The target is the vertebrate low molecular weight phosphotyrosine protein phosphatase.

Target sequence: MKRRVLFVCFGNTCRSPMAEAIFKKLVAERGISDQWDADSAGTSNFALGCQPDNRALGCLARHGLSSNHRGRQITKSDFMEFDYIFCMDTRNLSLLEQFSKDFVNAKAHPLLLGSLDPHEELIISDPFNGGSREYERAYEQCLRCIQAFLSTHS

Starting nanobody, numbered sequentially along the chain: QVQLQESGGGLVQAGGSLRLSCAASGRTFSTYMFGWFRQAPGKEREFVAAINSGGDRSNYADSVKGRFTISRDNAKNTVYLQMNSLKPEDTAVYYCAAVDEESVLPYYEYWGQGTQVTVSS

All structures and binding effects described here are computed, not measured.

## Step 1: S58L and E102Q

With S58L and E102Q, the nanobody is likely a far poorer binder than the starting design, which remains the working design. S58 in CDR2 only grazes the target's F46, and E102 in CDR3 lies at the fringe of the target's R91 and L95. The variant has no reliable pose. Losing a negative charge near R91 may matter, but such light contacts do not explain so large a decline.

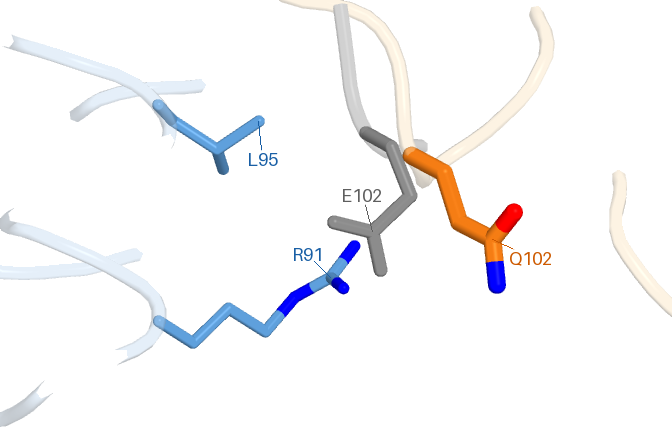
E102Q near the target's R91 and L95, with the old side chain in gray, the new one in orange and target residues in blue. Dashes in these pictures mark polar contacts in a single prediction; only those that persist from model to model count as bonds in the text.

## Step 2: V104W and Y108N

Introduce V104W and Y108N, both in CDR3, and the result is a steep decline in predicted binding. V104 rests against the target's T43, L95 and F99, while Y108 packs against the target's N45 and hydrogen-bonds to it. The variant cannot be placed with confidence and is discarded. Tryptophan may be too bulky for the valine's site, and asparagine too short to replace the tyrosine.

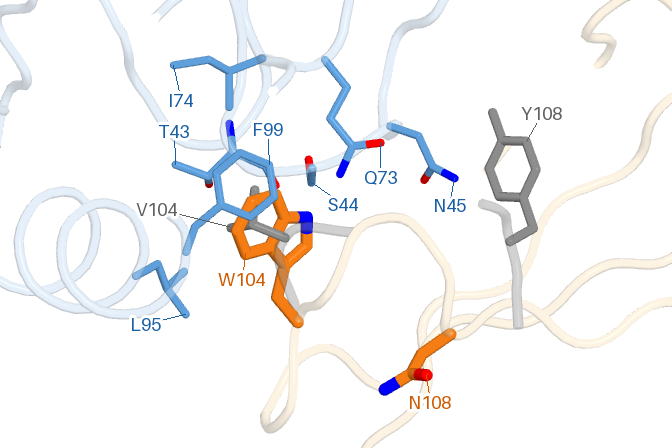
V104W and Y108N laid onto the earlier pose, near the target's T43, N45, L95 and F99.

## Step 3: A50D and V104D

The A50D/V104D variant is predicted to engage the target far less strongly than the working design does, and is set aside. A50 in CDR2 lies against the target's F46 ring, and V104 against a largely nonpolar patch. No dependable pose emerges. Each substitution puts a carboxylate where it would probably shed water without finding a compensating charge, so either could be responsible.

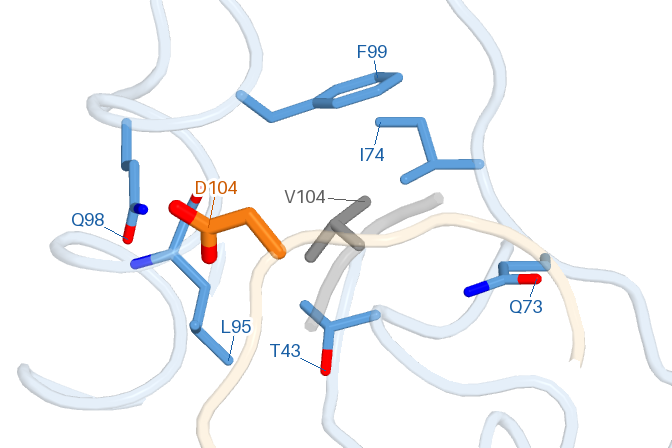
V104D laid onto the earlier pose, among the target's T43, Q73, L95 and F99.

## Step 4: D56F and S103N

Grafting D56F and S103N onto the working design improves its predicted grip on the target, and both are carried forward. In CDR2, the hydrogen bond from D56 to the target's N129 gives way to packing of F56 against the same residue. In CDR3, S103 brushes the target's T43, Q73 and L95, and N103 stays just as peripheral, near T43 and L95. The extra surface covered by the ring is a plausible source of the gain, although the two substitutions are not separated.

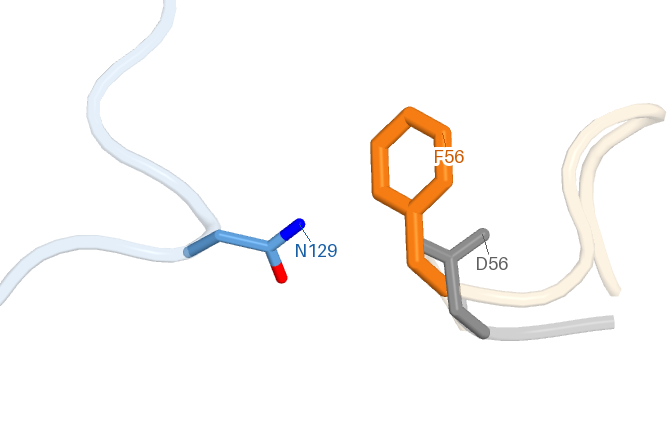
D56F beside the target's N129.

## Step 5: V104T and L105T

Our calculations indicate that V104T with L105T strongly disfavors complex formation, so neither is kept. In the current working design, V104 packs against the target's Q73 and F99, and its CDR3 neighbor L105 forms a backbone hydrogen bond to Q73. The variant yields no trustworthy pose. Threonine is about the size of valine, which suggests a problem of polarity at 104, though replacing L105 could also unsettle the loop.

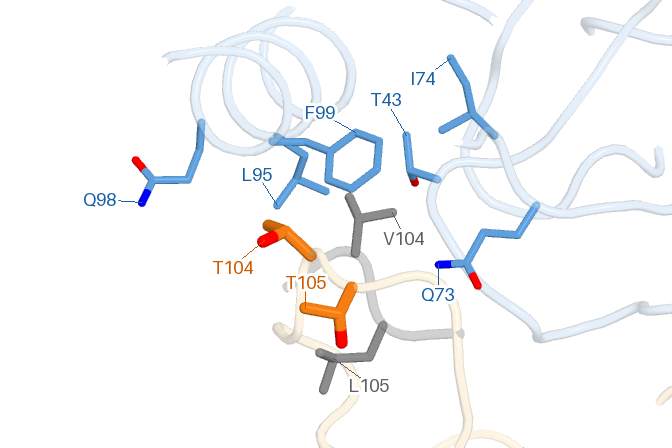
V104T and L105T near the target's T43, Q73, I74, L95 and F99.

## Step 6: V104I

V104I likely makes a better binder and enters the working design. Where valine meets the target's Q73 and F99, isoleucine also reaches T43, I74, L95 and L96. It keeps valine's branching close to the backbone and adds one carbon, apparently filling a hydrophobic pocket between the target's helix and adjacent loops more completely. The gain belongs to this substitution alone, and comes despite the loss of a salt bridge between the binder's E102 and the target's R91.

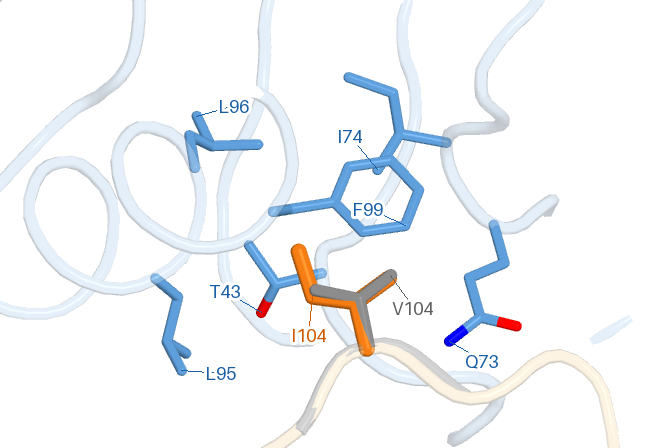
V104I among the target's T43, Q73, I74, L95, L96 and F99.

## Step 7: S58T and Y108Q

Introducing S58T and Y108Q brings a decline in predicted binding, and the pair is dropped. S58 skims the target's F46 and F128, and Y108 packs on N45, but neither replacement holds a steady contact. The pose also shifts: the binder's M33 moves from the target's N45 to F10, its F37 and F47 pick up N45 and F46 respectively, and its N52 leaves F10. The tyrosine ring may help fix the binder's orientation, though S58T could contribute to the shift.

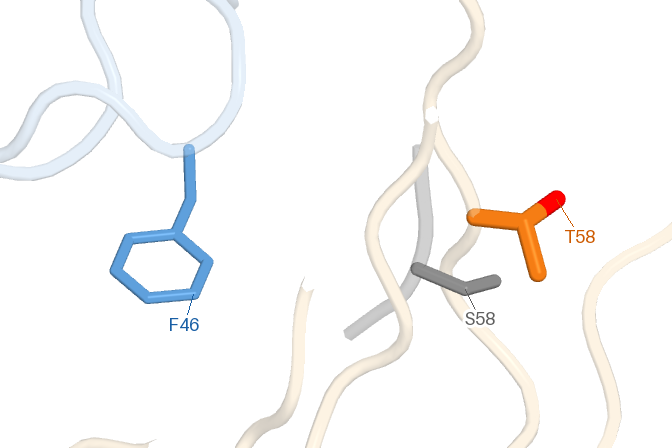
S58T beside the target's F46.

## Step 8: F56D and I104T

The F56D/I104T variant is expected to engage the target much more weakly than the working design, which stays as it is. D56 recovers its hydrogen bond to the target's N129, but T104 makes no lasting contact in the pocket that isoleucine fills. The binder also loses the backbone hydrogen bond from L105 to Q73 and the packing of N52 on F10. Since the starting design accommodates aspartate at 56, the smaller, more polar residue at 104 is the likelier cause.

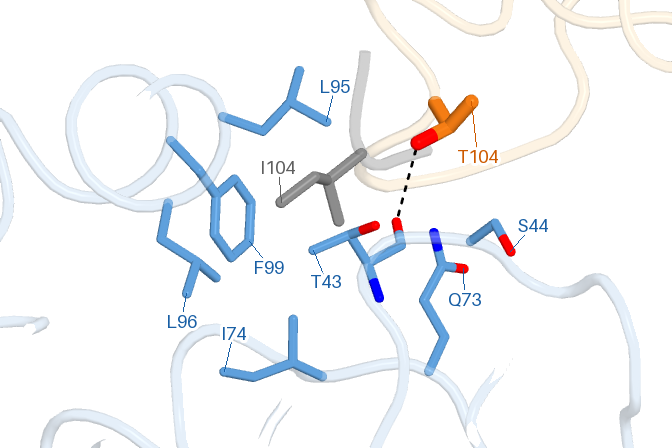
I104T among the target's T43, Q73, I74, L95, L96 and F99.

## Step 9: R57K and N103L

Adding R57K and N103L tightens the modelled grip on the target, and both join the working design. Like arginine, K57 in CDR2 packs against the target's F10, F46 and F128 and forms a salt bridge with D126. A long aliphatic stem with a positive tip suits this combination of rings and an acid. The lysine gives up a hydrogen bond to the target's T13 and remains near the like charge of R15, while L103 only brushes L95, as N103 does. These contacts do not account for the gain, and neither substitution can be credited alone.

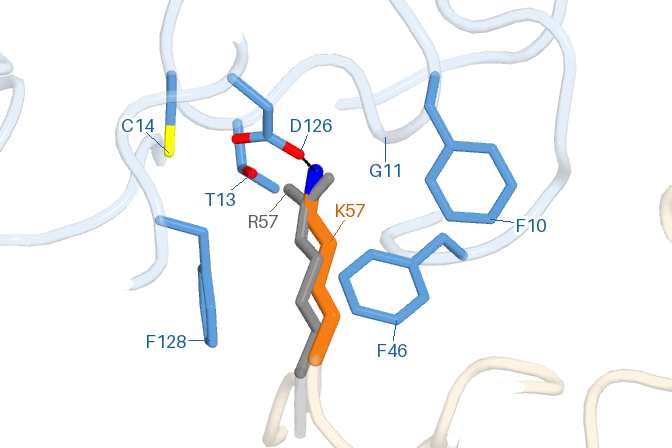
R57K among the target's F10, T13, F46, D126 and F128.

## Step 10: K57F

By our calculations, K57F strongly disfavors the complex, and lysine is retained. Phenylalanine packs against the target's F46, D126, F128 and N129, but loses both the F10 contact and the salt bridge. Although the charge near R15 is gone, D126 now faces a nonpolar ring. The result suggests that pairing with this aspartate is worth more than additional aromatic surface.

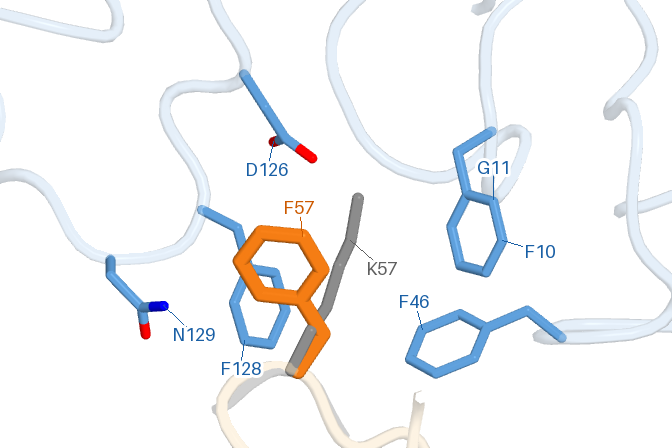
K57F near the target's F10, F46, D126, F128 and N129.

## Step 11: K57Y

K57Y likely gives a poorer binder than the working design and is not adopted. Tyrosine preserves packing on the target's F10, F46 and F128, and lies against D126 with a hydrogen bond in place of the salt bridge. The predicted loss is milder than with phenylalanine, consistent with a neutral hydrogen-bond donor partly replacing the positive charge.

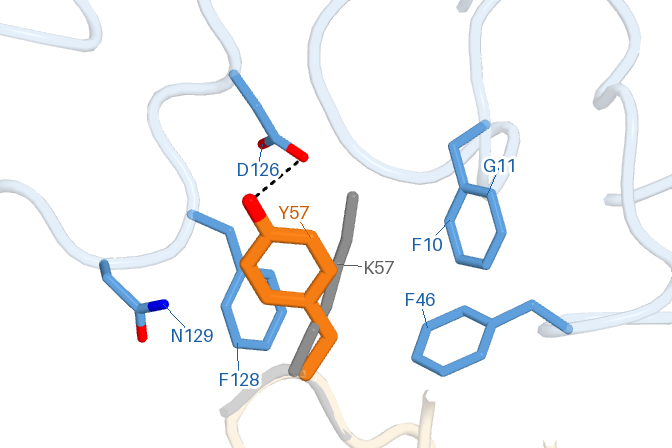
K57Y near the target's F10, F46, D126 and F128.

## Step 12: E101D

Introduce E101D and predicted binding falls sharply, so glutamate stays. E101 in CDR3 packs against the target's F10, whereas D101 makes only glancing contact with F10 and R91. The charge is the same and the side chain is one methylene shorter. Reach therefore seems to matter here, with glutamate's longer stem able to lie against the ring.

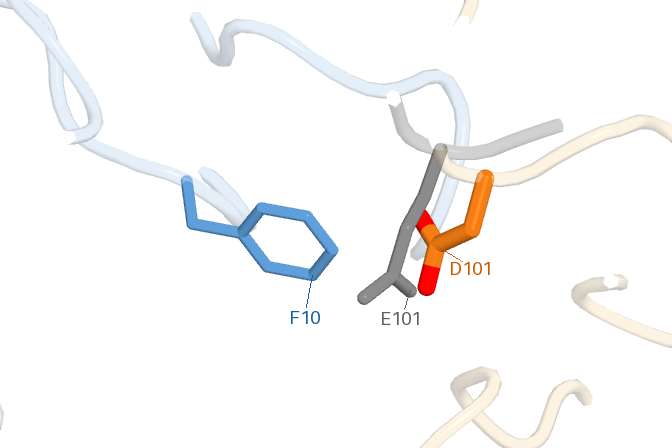
E101D beside the target's F10.

## Step 13: I51H and E101R

The I51H/E101R variant is predicted to hold the target far less firmly than the working design, and is rejected. I51 in CDR2 scarcely meets the target's F46, while E101 rests on F10. No credible pose is obtained. Arginine has ample length but brings positive charge toward the target's R91, which forms a salt bridge with E101 in the starting design. Histidine at 51 might separately disturb the packing that supports CDR2.

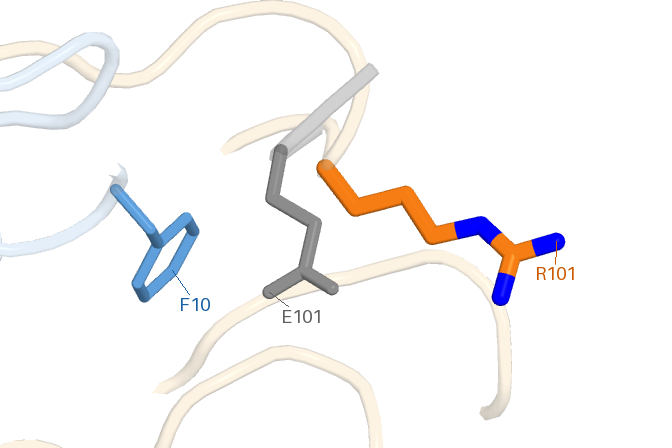
E101R laid onto the earlier pose, beside the target's F10.

## Step 14: K57Y and I104T

Grafting K57Y and I104T onto the working design greatly loosens its predicted grip, and neither is carried forward. The substitutions remove the lysine that pairs with the target's D126 and the isoleucine that packs among I74, L95, L96 and F99, leaving the pose uncertain. K57Y alone costs less in step 11, so threonine at 104 probably adds a penalty of its own.

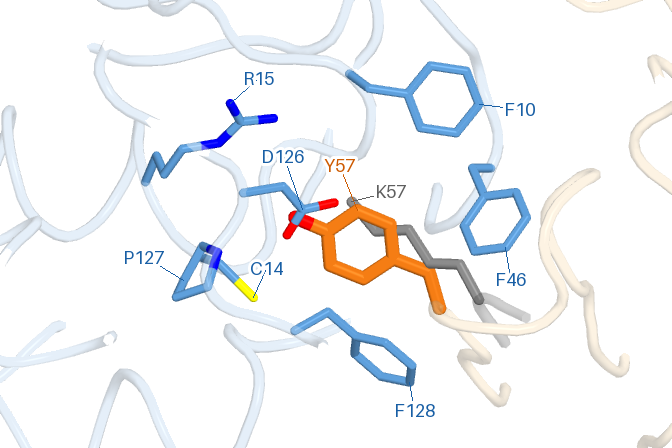
K57Y near the target's F10, R15, F46, D126 and F128.

## Step 15: S58D

The calculations indicate that S58D heavily disfavors complex formation, so serine remains. S58 is only in light contact with the target's F46 and F128, yet this single substitution leaves no reliable pose. The existing contacts explain little. A carboxylate may be poorly accommodated beside the rings, or may distort CDR2 next to K57.

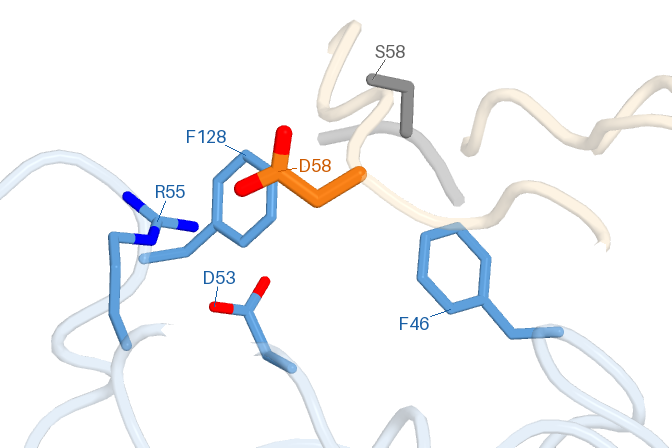
S58D laid onto the earlier pose, near the target's F46, D53, R55 and F128.

## Step 16: I51L and Y108S

With I51L and Y108S, the nanobody is likely a much poorer binder, and the working design is unchanged. I51 is marginal to the target's F46, whereas Y108 packs on N45. The variant cannot be positioned with any certainty. Serine, like asparagine and glutamine before it, lacks the broad face of tyrosine, but each of these accompanies another substitution, so the ring's importance remains an inference.

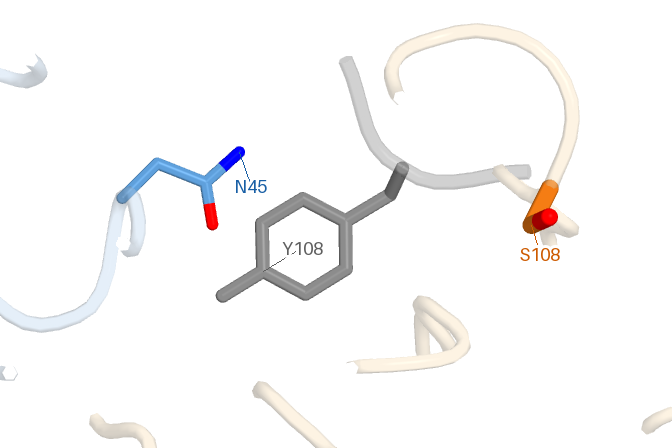
Y108S laid onto the earlier pose, beside the target's N45.

## Step 17: E101M and I104M

Introducing E101M and I104M produces a large drop in expected binding, and both are discarded. The E101 contact with the target's F10 and the I104 pocket are altered together, and no convincing pose results. Methionine offers length without charge at 101, and hydrophobicity without branching at 104. Either the missing acid or the more flexible shape could underlie the loss.

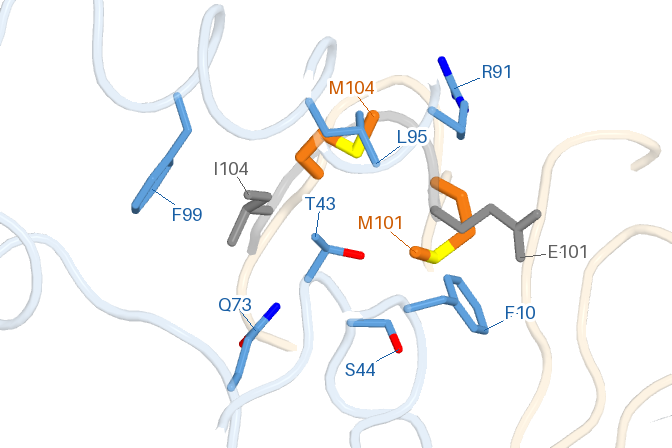
I104M and E101M laid onto the earlier pose, near the target's F10, T43, R91, L95 and F99.

## Step 18: F56V and I104L

The F56V/I104L variant is predicted to engage the target far less strongly than the working design, and is not kept. F56 by now only skirts the target's F128 and N129, and valine does the same. L104 still packs on T43, Q73, L95 and F99 but no longer reaches I74 or L96. Because leucine and isoleucine are isomers, this points to the position of the branch, although a contribution from F56V cannot be excluded.

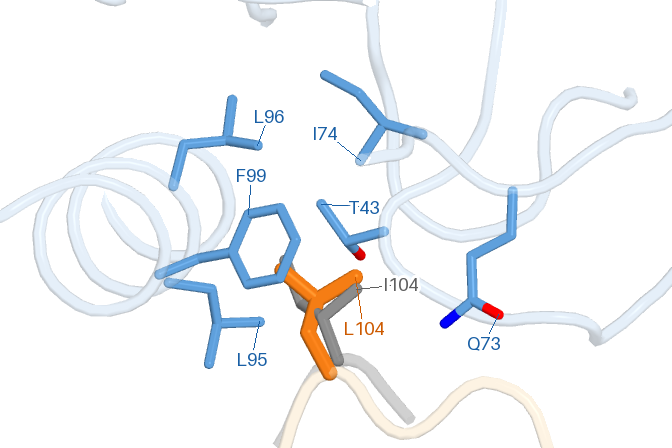
I104L among the target's T43, Q73, I74, L95, L96 and F99.

## What the target asks of a binder

The best design is that of step 9, which carries D56F, R57K, S103L and V104I and is predicted, with a confidently modelled interface, to bind far better than the starting nanobody.

Final sequence: QVQLQESGGGLVQAGGSLRLSCAASGRTFSTYMFGWFRQAPGKEREFVAAINSGGFKSNYADSVKGRFTISRDNAKNTVYLQMNSLKPEDTAVYYCAAVDEELILPYYEYWGQGTQVTVSS

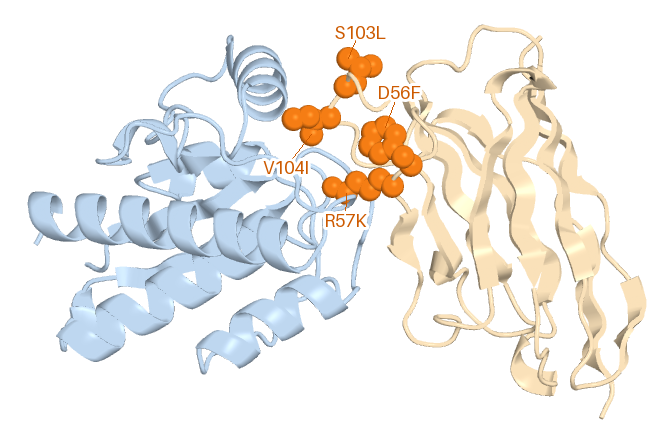
The final complex, with the target in pale blue, the binder in pale orange and side chains that differ from the start as orange spheres.

The predictions favor a binder anchored at positions 104 and 57. At 104 they favor isoleucine, whose branched, nonpolar side chain fits the target's pocket of T43, Q73, I74, L95, L96 and F99, supported by the L105 backbone bond to Q73. At 57 they favor a long, positive side chain that passes the target's F10, F46 and F128 to pair with D126. Binder position 101 is best served by glutamate against F10, with E102 forming a salt bridge to R91 in the final model.

Around these anchors, the binder's M33, A50, N59 and Y108 cover the target's N45 to A47 loop, with N59 hydrogen-bonding to the F46 backbone. N52 meets the target's F10, and the framework contributes F47 against C50 and D62 paired with R70. F56 and L103 are peripheral, and their individual value is unresolved.

The predictions argue against aromatic residues at 57, and against aspartate at 58 or 101. With less certainty, since the substitutions come in pairs, they also disfavor polar, bulky or differently branched residues at 104, a positive or neutral residue at 101, an acid at 50, and replacement of I51 or Y108. Light contact is no assurance that a position is free to vary, as every variant that replaces S58 is predicted to bind less well.